Editing a minibinder against a blue-light photoreceptor

The target is a blue-light photoreceptor from Bacillaceae, possibly only part of the full protein: MINLDATFFSNSLDYTGIGIVITDPSLKDNPIIFINQGFTDITQYHLEEVIGRNCRFLQGEDTNKDEIAKLKQTLSRFGRYKTELLNYKKDGTPFWNELSIDPAKNNKDDKTYFVGVQKDITKRKTIELAHLETIKEYDHLPCPIIPLLHDIGVMPIVGLVTKGRISTLIEATKRSIHDHTITTLAVDVSCINNVDEATFEALLDLHDHLHSVGTKMVVTGLAEQQLVAPLDMQTFLASKLKRAASTQALLLKMNEK

The starting design is a helical minibinder of 86 residues: MEIRDAIALIFKAHLDRSGLSEEKKEAYRKLYEEVVNNTYSEEEMEEKLKYFRENVTAENITEEDLVKYAVLMAFTFEKYMRELSQ

Co-folded model of the target and the binder:
């Protein structure tokens, strides 16, 4: 004999991988009263394991406590809330749960319930986190300063220029500028694929540091096709940063004196 | 809570959050009423089921897709209940 409640939903309705849950806040601790097959497919918990329980059992050590607090506060005033929470499947596997919760009134009993929609967004989050880890690796890359003619040096930059990387670049300049008596530093960006807003802000920070120690900064090797920052920011930065077409062009100009 | 009541709550919640025009919301409400009041022939039920199965996307799910999914749940449930009564 088919169990209409559980079998019907498991056989008929889960086309999308969306978890649906209904909770009853009129009962102690807002327990689960309904789930669909999508909830089971995502969480590995079956209906009989979760009915009567509060959804917090999906949370774990690394679940963002601030988001839990905001969710709890919003539900206490019967508001709607959308968040991304790190949850855990029955086997302990972590997954990112995009959770949307909405109150809904049932006219039959005049009670308000919460309807939750869950989506597993782990693939998207994994790609996002891997990208952030790559940026963090660039924060530690040193850039050598190569002394050239007289008091001119060049710092060729390869890879991403993030705000975190600027601290590393500043440390790299301190000893090398002093030891080689460099008063003009060509910062060569010809190897940077995209010069975005963050890259421009980082170059400004480096300029301000170099200026504070008496070293002039000239940006070299910046081509128009590298520029991906907003046009107004490009114009502003052009007024603040000295440029030369290349490090070679800078050297040729300095030699004419 | 009975399955029909759960589906009604899901439909209401998804429709209310959808951001759809009132004209579209009313069209979905009328469609929902027609299915739960059992006004469709067996052939009409099959045609509606096929339509909604083909028009609920699995990727990049929109707010309207959630409304369509709730409607699909209603059609699937009422068809299943008809088959049990036969």
């Amino acid at each position: 004999m088919i169990n209409l409640d559980a079998t019907f939903f498991s056989n008929s309705l889960d086309y999308t991988g969306i978890g649906i849950v209904i909770t009853d806040p009129s009962l102690k601790d807002n327990p689960i009263i309904f789930i669909n097959q999508g909830f089971t497919d995502i969480t590995q918990y079956h209906l009989e394991e979760v009915i009567g329980r509060n959804c917090r059992f999906l949370q774990g050590e690394d679940t963002n406590k601030d988001e839990i607090a905001k969710l709890k506060q919003t539900l206490s005033r019967f508001g709607r809330y959308k968040t991304e929470l790190l949850n855990y499947k029955k086997d302990g596997t972590p997954f990112w749960n995009e959770l949307s919760i909405d109150p809904a009134k049932n006219n039959k009993d005049d009670k308000t319930y919460f309807v939750g929609v869950q989506k597993d967004i782990t693939k998207r989050k994994t790609i996002e986190l891997a990208h952030l880890e790559t940026i963090k690796e660039y924060d530690h890359l040193p850039c050598p300063i190569i002394p050239l003619l007289h008091d001119i040096g060049v710092m060729p930059i390869v890879g991403l220029v993030t705000k975190g990387r600027i601290s590393t670049l500043i440390e790299a300049t301190k000893r090398s500028i002093h030891d080689h008596t460099i008063t003009t530093l060509a910062v060569d960006v010809s190897c940077i694929n995209n010069v975005d807003e963050a890259t421009f802000e980082a170059l400004l920070d480096l300029h301000d540091h170099l200026h504070s120690v008496g070293t002039k900064m000239v940006v070299t090797g910046l081509a128009e096709q590298q520029l991906v920052a907003p046009l107004d920011m490009q114009t502003f930065l052009a007024s603040k940063l000295k440029r030369a077409a290349s490090t070679q062009a800078l050297l040729l100009k300095m030699n004419e004196k | 809570m009975e399955i029909r009541d759960a589906i009604a709550l899901i439909f209401k919640a998804h429709l209310d959050r959808s951001g759809l025009s009132e004209e579209k919301k009313e069209a979905y409400r009328k469609l929902y009423e027609e299915v739960v009041n059992n006004t469709y022939s067996e052939e009409e039920m099959e045609e509606k089921l096929k339509y909604f199965r083909e028009n609920v996307t699995a990727e990049n799910i929109t707010e309207e897709d959630l409304v369509k999914y709730a409607v699909l749940m209603a059609f699937t449930f009422e068809k299943y209940m008809r088959e049990l009564s036969q």

Every structure and binding outcome here is computed, not measured.

The binder's first helix lies across the target's strands, meeting hydrophobic residues such as Ile20, Ile22, Phe34 and Val115, along with the charged Asp102 and a loop residue, Lys108. Its third and fourth helices meet the target's N-terminal stretch, including Phe8, Leu13 and Tyr15. Each variant is made from the current lead, initially the starting design, and its edits carry forward only if it takes the lead.

The first variant is I3V+R17K+Y69H+F77I. Binder Ile3 touches target Phe9, and binder Phe77 grazes target Phe8. Binder Arg17 bonds to target Ser100 and Asp102, while binder Tyr69 contacts target Leu13, Thr16 and Ile20. The variant is a far poorer predicted binder. It has no reliable placement on the target, so contacts cannot show which edit is responsible.

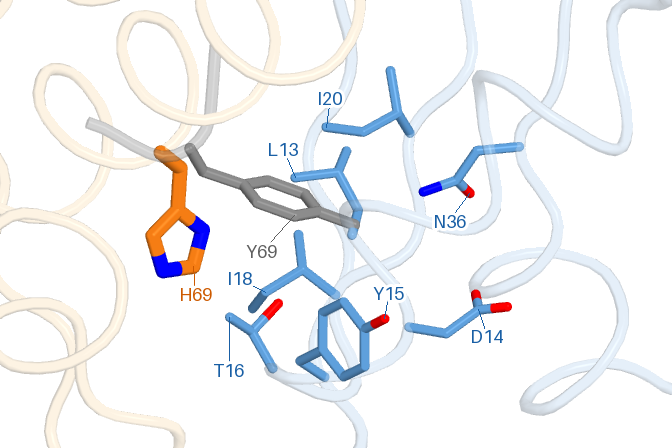
Y69H, with the old side chain gray, the new one orange, and target residues including Leu13, Thr16 and Ile20 blue. Throughout, dashed lines are the polar contacts of just the one model drawn; only those that persist from model to model count as bonds in the text.

A13Y replaces a binder alanine that rests against target Val115. By the model, this variant is much less likely to bind, and no dependable complex emerges. Probably the helix sits so close to the strands here that a methyl group fits and a ring does not.

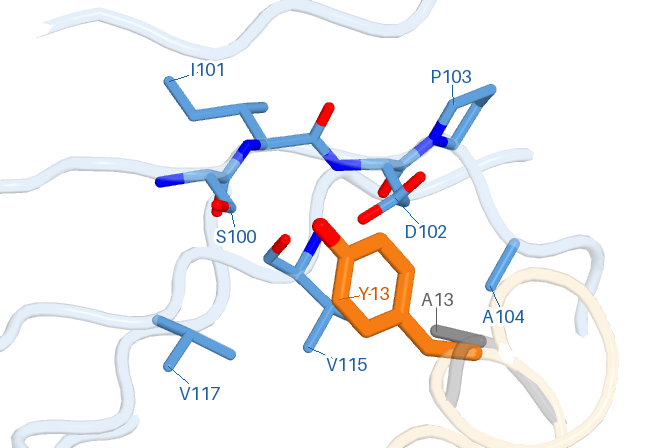
A13Y overlaid on the earlier pose, near target Asp102, Ala104 and Val115.

M73I changes a fourth-helix methionine that touches target Leu13. It scores about level with the current lead, which stays. The isoleucine keeps that contact and adds target Phe9, while binder Tyr69 loses target Thr16. Either hydrophobic side chain seems adequate.

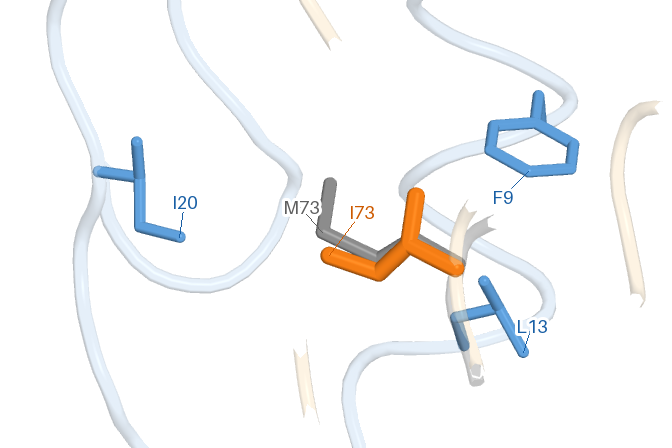
M73I beside target Phe9, Leu13 and Ile20.

Next is L9I+K12R+R17K+Y69K. Binder Leu9 sits among target Ile22, Ala104, Asn106 and Tyr113, binder Lys12 grazes target Lys105, and binder Arg17 and Tyr69 make the contacts already described. Predicted binding is essentially unchanged, and the edits are dropped. Binder Ile9 loses target Ala104, but binder Arg12 hydrogen-bonds to target Asn107 and the Lys105 backbone. Binder Lys17 preserves the arginine's bonds, and binder Lys69 forms a salt bridge with target Asp14. New polar contacts may offset lost packing.

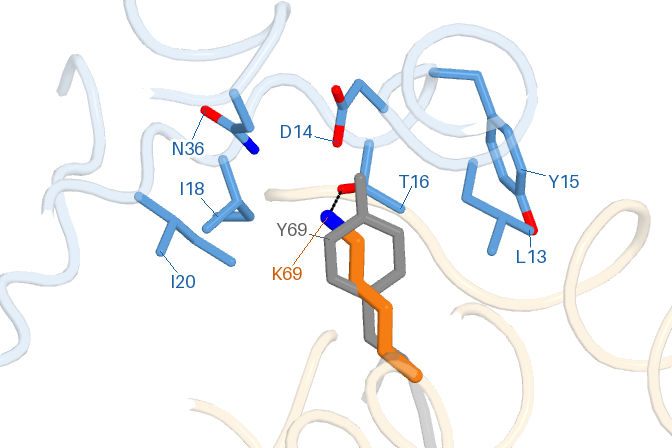
Y69K with target residues including Leu13, Asp14 and Thr16.

D5N+R17M+V56A+F77M alters both partners the binder contributes to salt bridges: Asp5, paired with target Lys108, and Arg17, paired with target Asp102. Binder Val56 and Phe77 only brush target Thr16 and Phe8, respectively. The combination is expected to hurt badly and yields no trustworthy complex. Removing the charges is a plausible cause, though no edit is isolated.

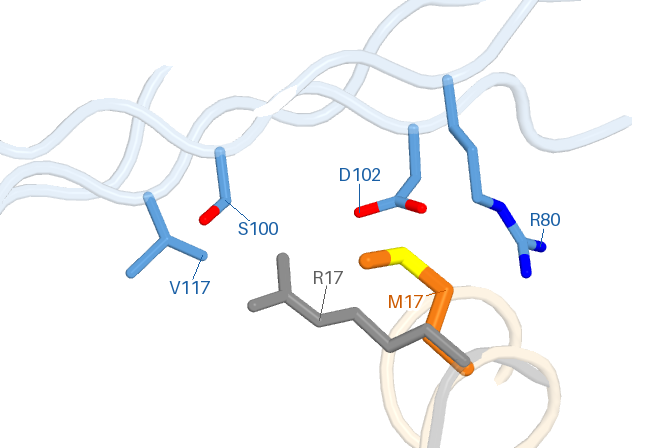
R17M overlaid on the earlier pose, near target Arg80, Ser100 and Asp102.

L9K changes only the binder leucine lodged among target Ile22, Ala104, Asn106 and Tyr113. It scores far below the current lead, and the model cannot place it with confidence. Lysine would have to shed water to enter this largely nonpolar spot, which probably costs too much.

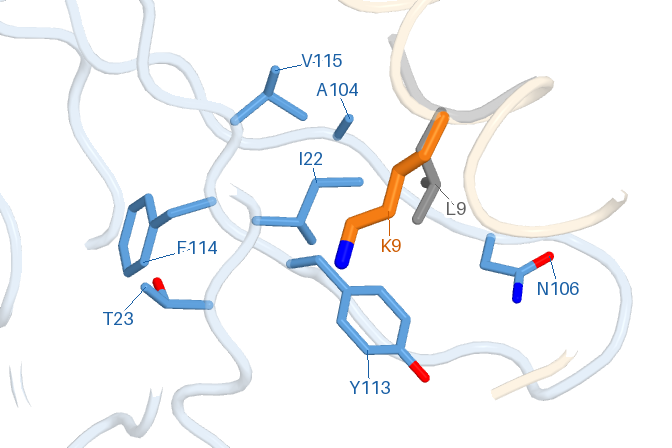
L9K overlaid on the earlier pose, among target Ile22, Ala104 and Tyr113.

In D16N+R53K+L72F+T76L, binder Asp16 starts out barely reaching target Arg80. Binder Arg53 and Leu72 both lean on target Tyr15, and binder Thr76 meets target Phe8, Ser12 and Leu13. This variant is a better predicted binder and becomes the current lead. Binder Phe72 and Leu76 now both press against target Leu13, while binder Lys53 touches target Ser12 and Tyr15. Fuller hydrophobic cover of that leucine may explain the gain, but the credit belongs to the set.

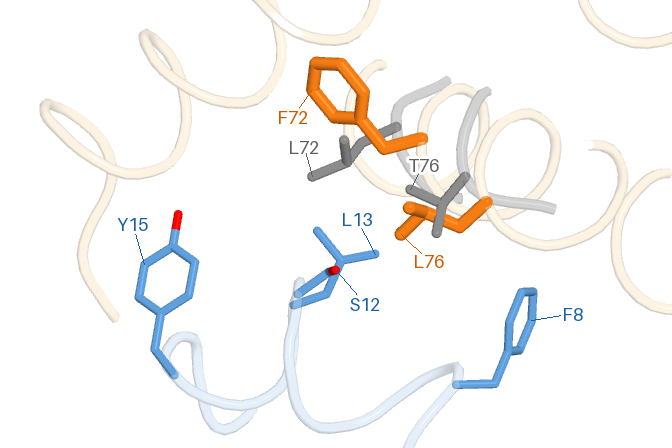
T76L and L72F with target Phe8, Ser12, Leu13 and Tyr15.

K53R restores the original arginine where the binder's lysine touches target Ser12 and Tyr15. The prediction hardly moves, so lysine stays. Arginine also lies against target Tyr15 and hydrogen-bonds to the backbone of target Ser12. Both long, positive side chains appear to serve, suggesting that the preceding gain comes from the other edits in that set.

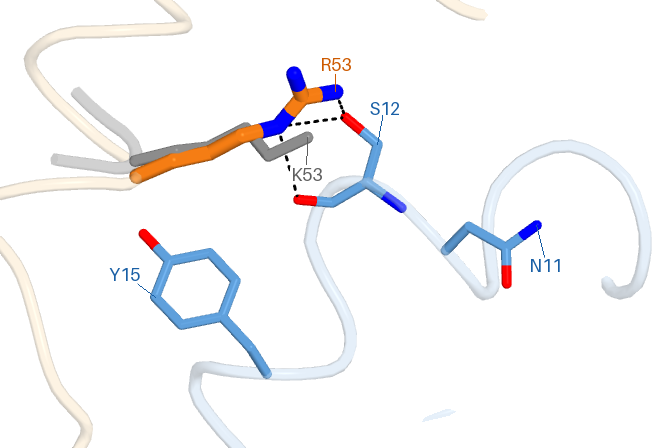
K53R beside target Asn11, Ser12 and Tyr15.

F52Y adds a hydroxyl to binder Phe52, which rests on target Tyr15 and hydrogen-bonds to it through its own backbone. The result is a much poorer predicted binder. The new tyrosine holds no consistent target contact, and binder His14 and Arg17 both lose target Val117. The hydroxyl may fit poorly and shift the binder, which would explain effects reaching another helix.

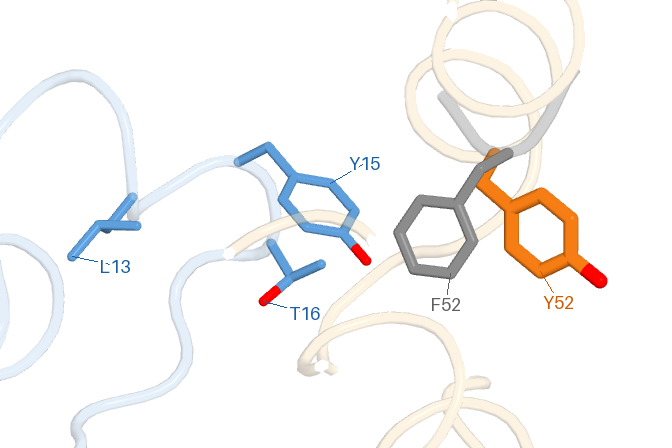
F52Y near target Leu13, Tyr15 and Thr16.

A6L enlarges a first-helix alanine that touches target Phe34. The variant is more likely to bind, by the model, and becomes the current lead. The leucine keeps that contact and also reaches target Ile22, probably filling spare room over the hydrophobic strands. Unlike binder position 13, this site appears to have space for a larger group.

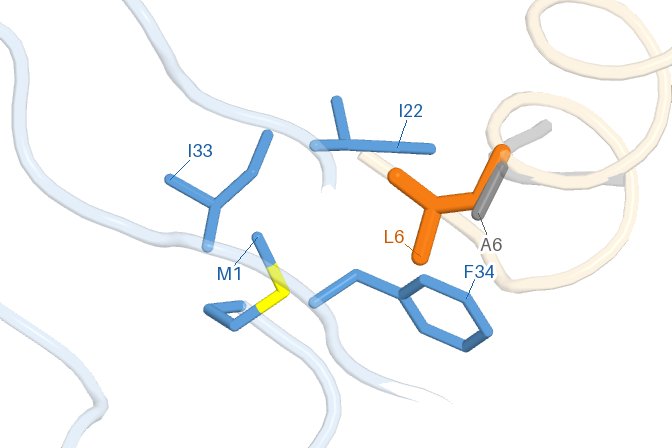
A6L with target Met1, Ile22, Ile33 and Phe34.

E2I+L9H+I10H+I61L comes next. Binder Glu2 pairs with target Lys108, binder Leu9 and Ile10 both contact target Ile22 and nearby residues, and binder Ile61 touches target Thr16 and Ile18. The variant scores far below the current lead, with no reliable bound arrangement. Polar histidines on a hydrophobic face are reasonable suspects, although the lost charge or the loop edit could contribute.

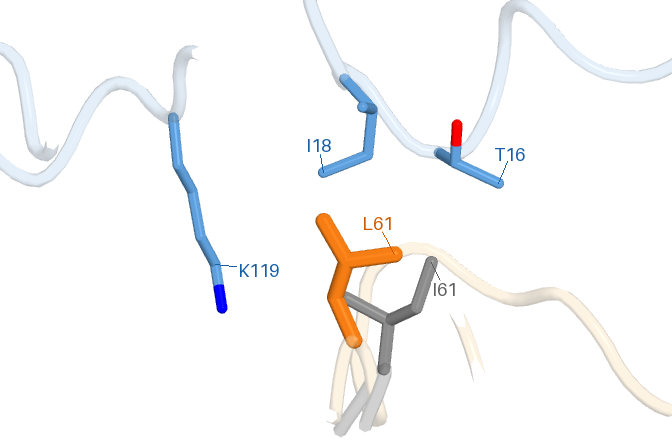
I61L overlaid on the earlier pose, near target Thr16, Ile18 and Lys119.

Y80R replaces the binder tyrosine lying against target Phe8 and Phe9. This edit is expected to hurt. The arginine only skims target Thr7, and the salt bridge from binder Glu2 to target Lys108 also disappears. A broad aromatic ring seems to suit these phenylalanines better than a flexible, charged chain.

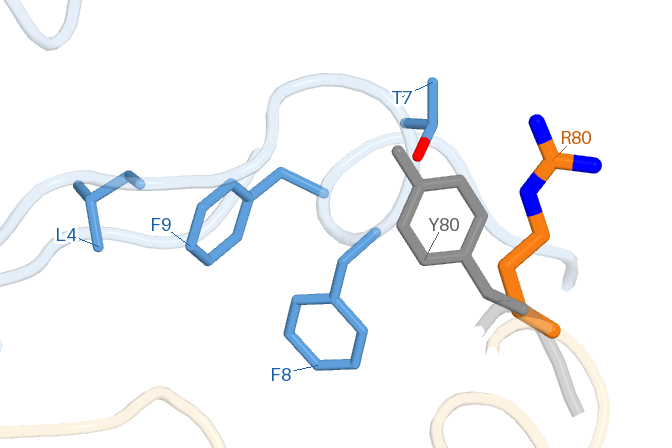
Y80R beside target Leu4, Thr7, Phe8 and Phe9.

L9W+R17H+L76Y+Y80W spans both halves of the site. Binder Leu9 nestles by target Ile22 and Tyr113, binder Arg17 pairs with target Asp102, and binder Leu76 and Tyr80 together cover target Phe8, Phe9, Ser10 and Leu13. By the model, binding becomes far less likely, and no clear placement remains. Larger rings may crowd the interface, and a mostly neutral histidine would weaken the salt bridge, but these effects cannot be separated.

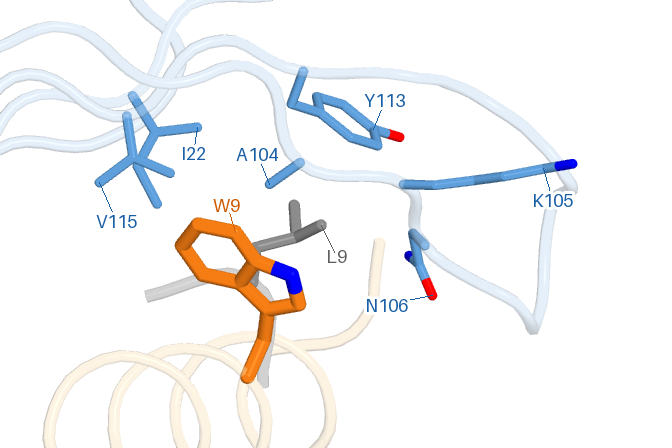
L9W among target residues including Ile22, Ala104 and Tyr113.

In A13R+L49F+K53M+E63L, binder Ala13 initially touches target Val115, and binder Lys53 touches target Ser12 and Tyr15. Binder Leu49 grazes target Ser12 and Leu13, and binder Glu63 grazes target Lys82. This is a far poorer predicted binder, with no dependable complex to inspect. Crowding at binder position 13 would agree with A13Y, though the other edits may matter too.

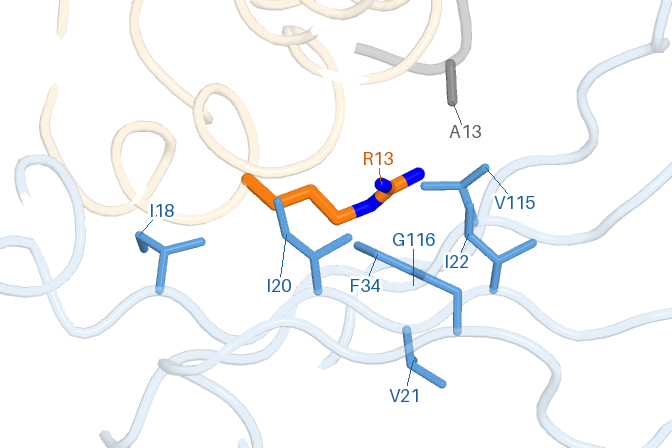
A13R overlaid on the earlier pose, with target Ile20, Ile22 and Val115.

D5W+K12Y+Y69L+M73H changes binder Asp5, paired with target Lys108, and binder Lys12, now hydrogen-bonded to target Lys105 and Asn107. Binder Tyr69 contacts target Leu13, Thr16, Ile20 and Asn36, and binder Met73 rests on target Phe9. Together the edits are expected to hurt severely, leaving the binder's position uncertain. Lost polar bonds could be responsible, but no single edit can be blamed.

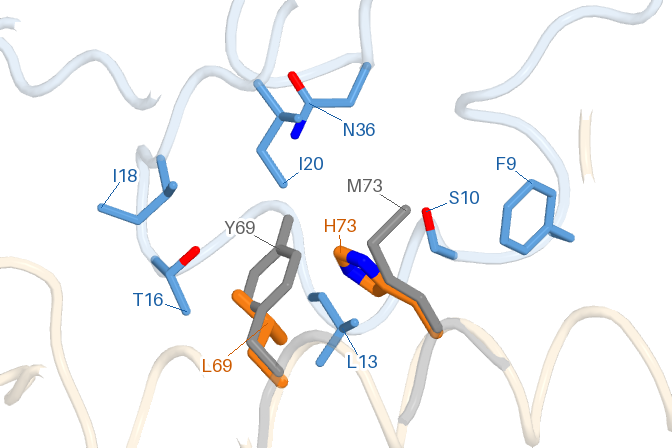
Y69L and M73H overlaid on the earlier pose, near target Phe9, Leu13 and Asn36.

I61N puts an amide in place of the binder's loop isoleucine, which lies against target Thr16 and Ile18. It scores far below the current lead. The asparagine scarcely reaches target Thr16, and binder Ala58, Leu76 and Tyr80 also lose contacts. The isoleucine probably acts as a hydrophobic anchor that steadies this side of the interface.

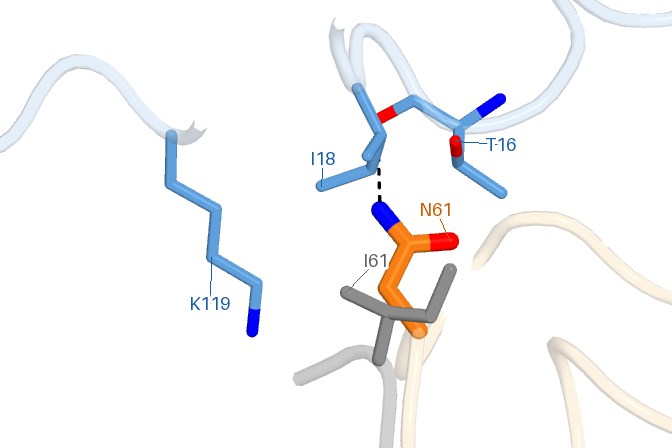
I61N beside target Thr16, Ile18 and Lys119.

The best design overall carries A6L+D16N+R53K+L72F+T76L and is a far better predicted binder than the start, with a confidently modelled interface: MEIRDLIALIFKAHLNRSGLSEEKKEAYRKLYEEVVNNTYSEEEMEEKLKYFKENVTAENITEEDLVKYAVFMAFLFEKYMRELSQ

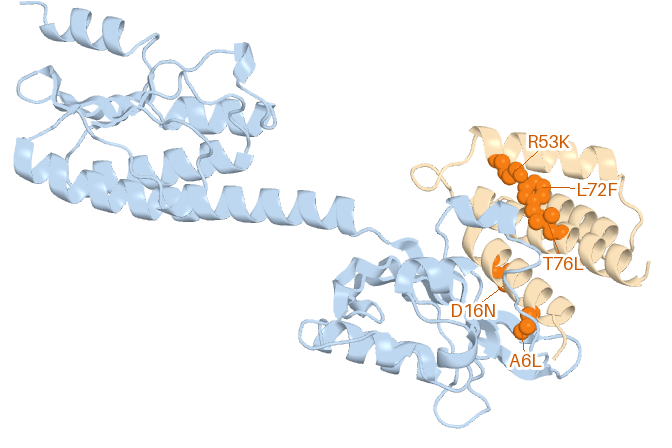
The final complex, with the target pale blue, the binder pale orange, and side chains that differ from the start as orange spheres.

Against this target, the predictions favor a binder that covers two hydrophobic areas with closely fitted side chains. Over the target's strands, that means aliphatic residues at binder positions 6, 9 and 10, with leucine preferred to alanine at 6, and a small residue at 13. Along the target's N-terminal stretch, single edits support keeping binder Phe52, Ile61 and Tyr80, while binder Phe72 and Leu76 are favored as part of a set.

Around these areas, the favored designs keep a positive residue at binder position 17 facing target Asp102, and an acidic one at 5 facing target Lys108, though that evidence comes from combined edits. Binder position 53 accepts lysine or arginine, and 73 accepts methionine or isoleucine. The predictions argue against a charge at binder position 9, bulk at 13, a hydroxyl on the ring at 52, a polar amide at 61, and arginine in place of the ring at 80.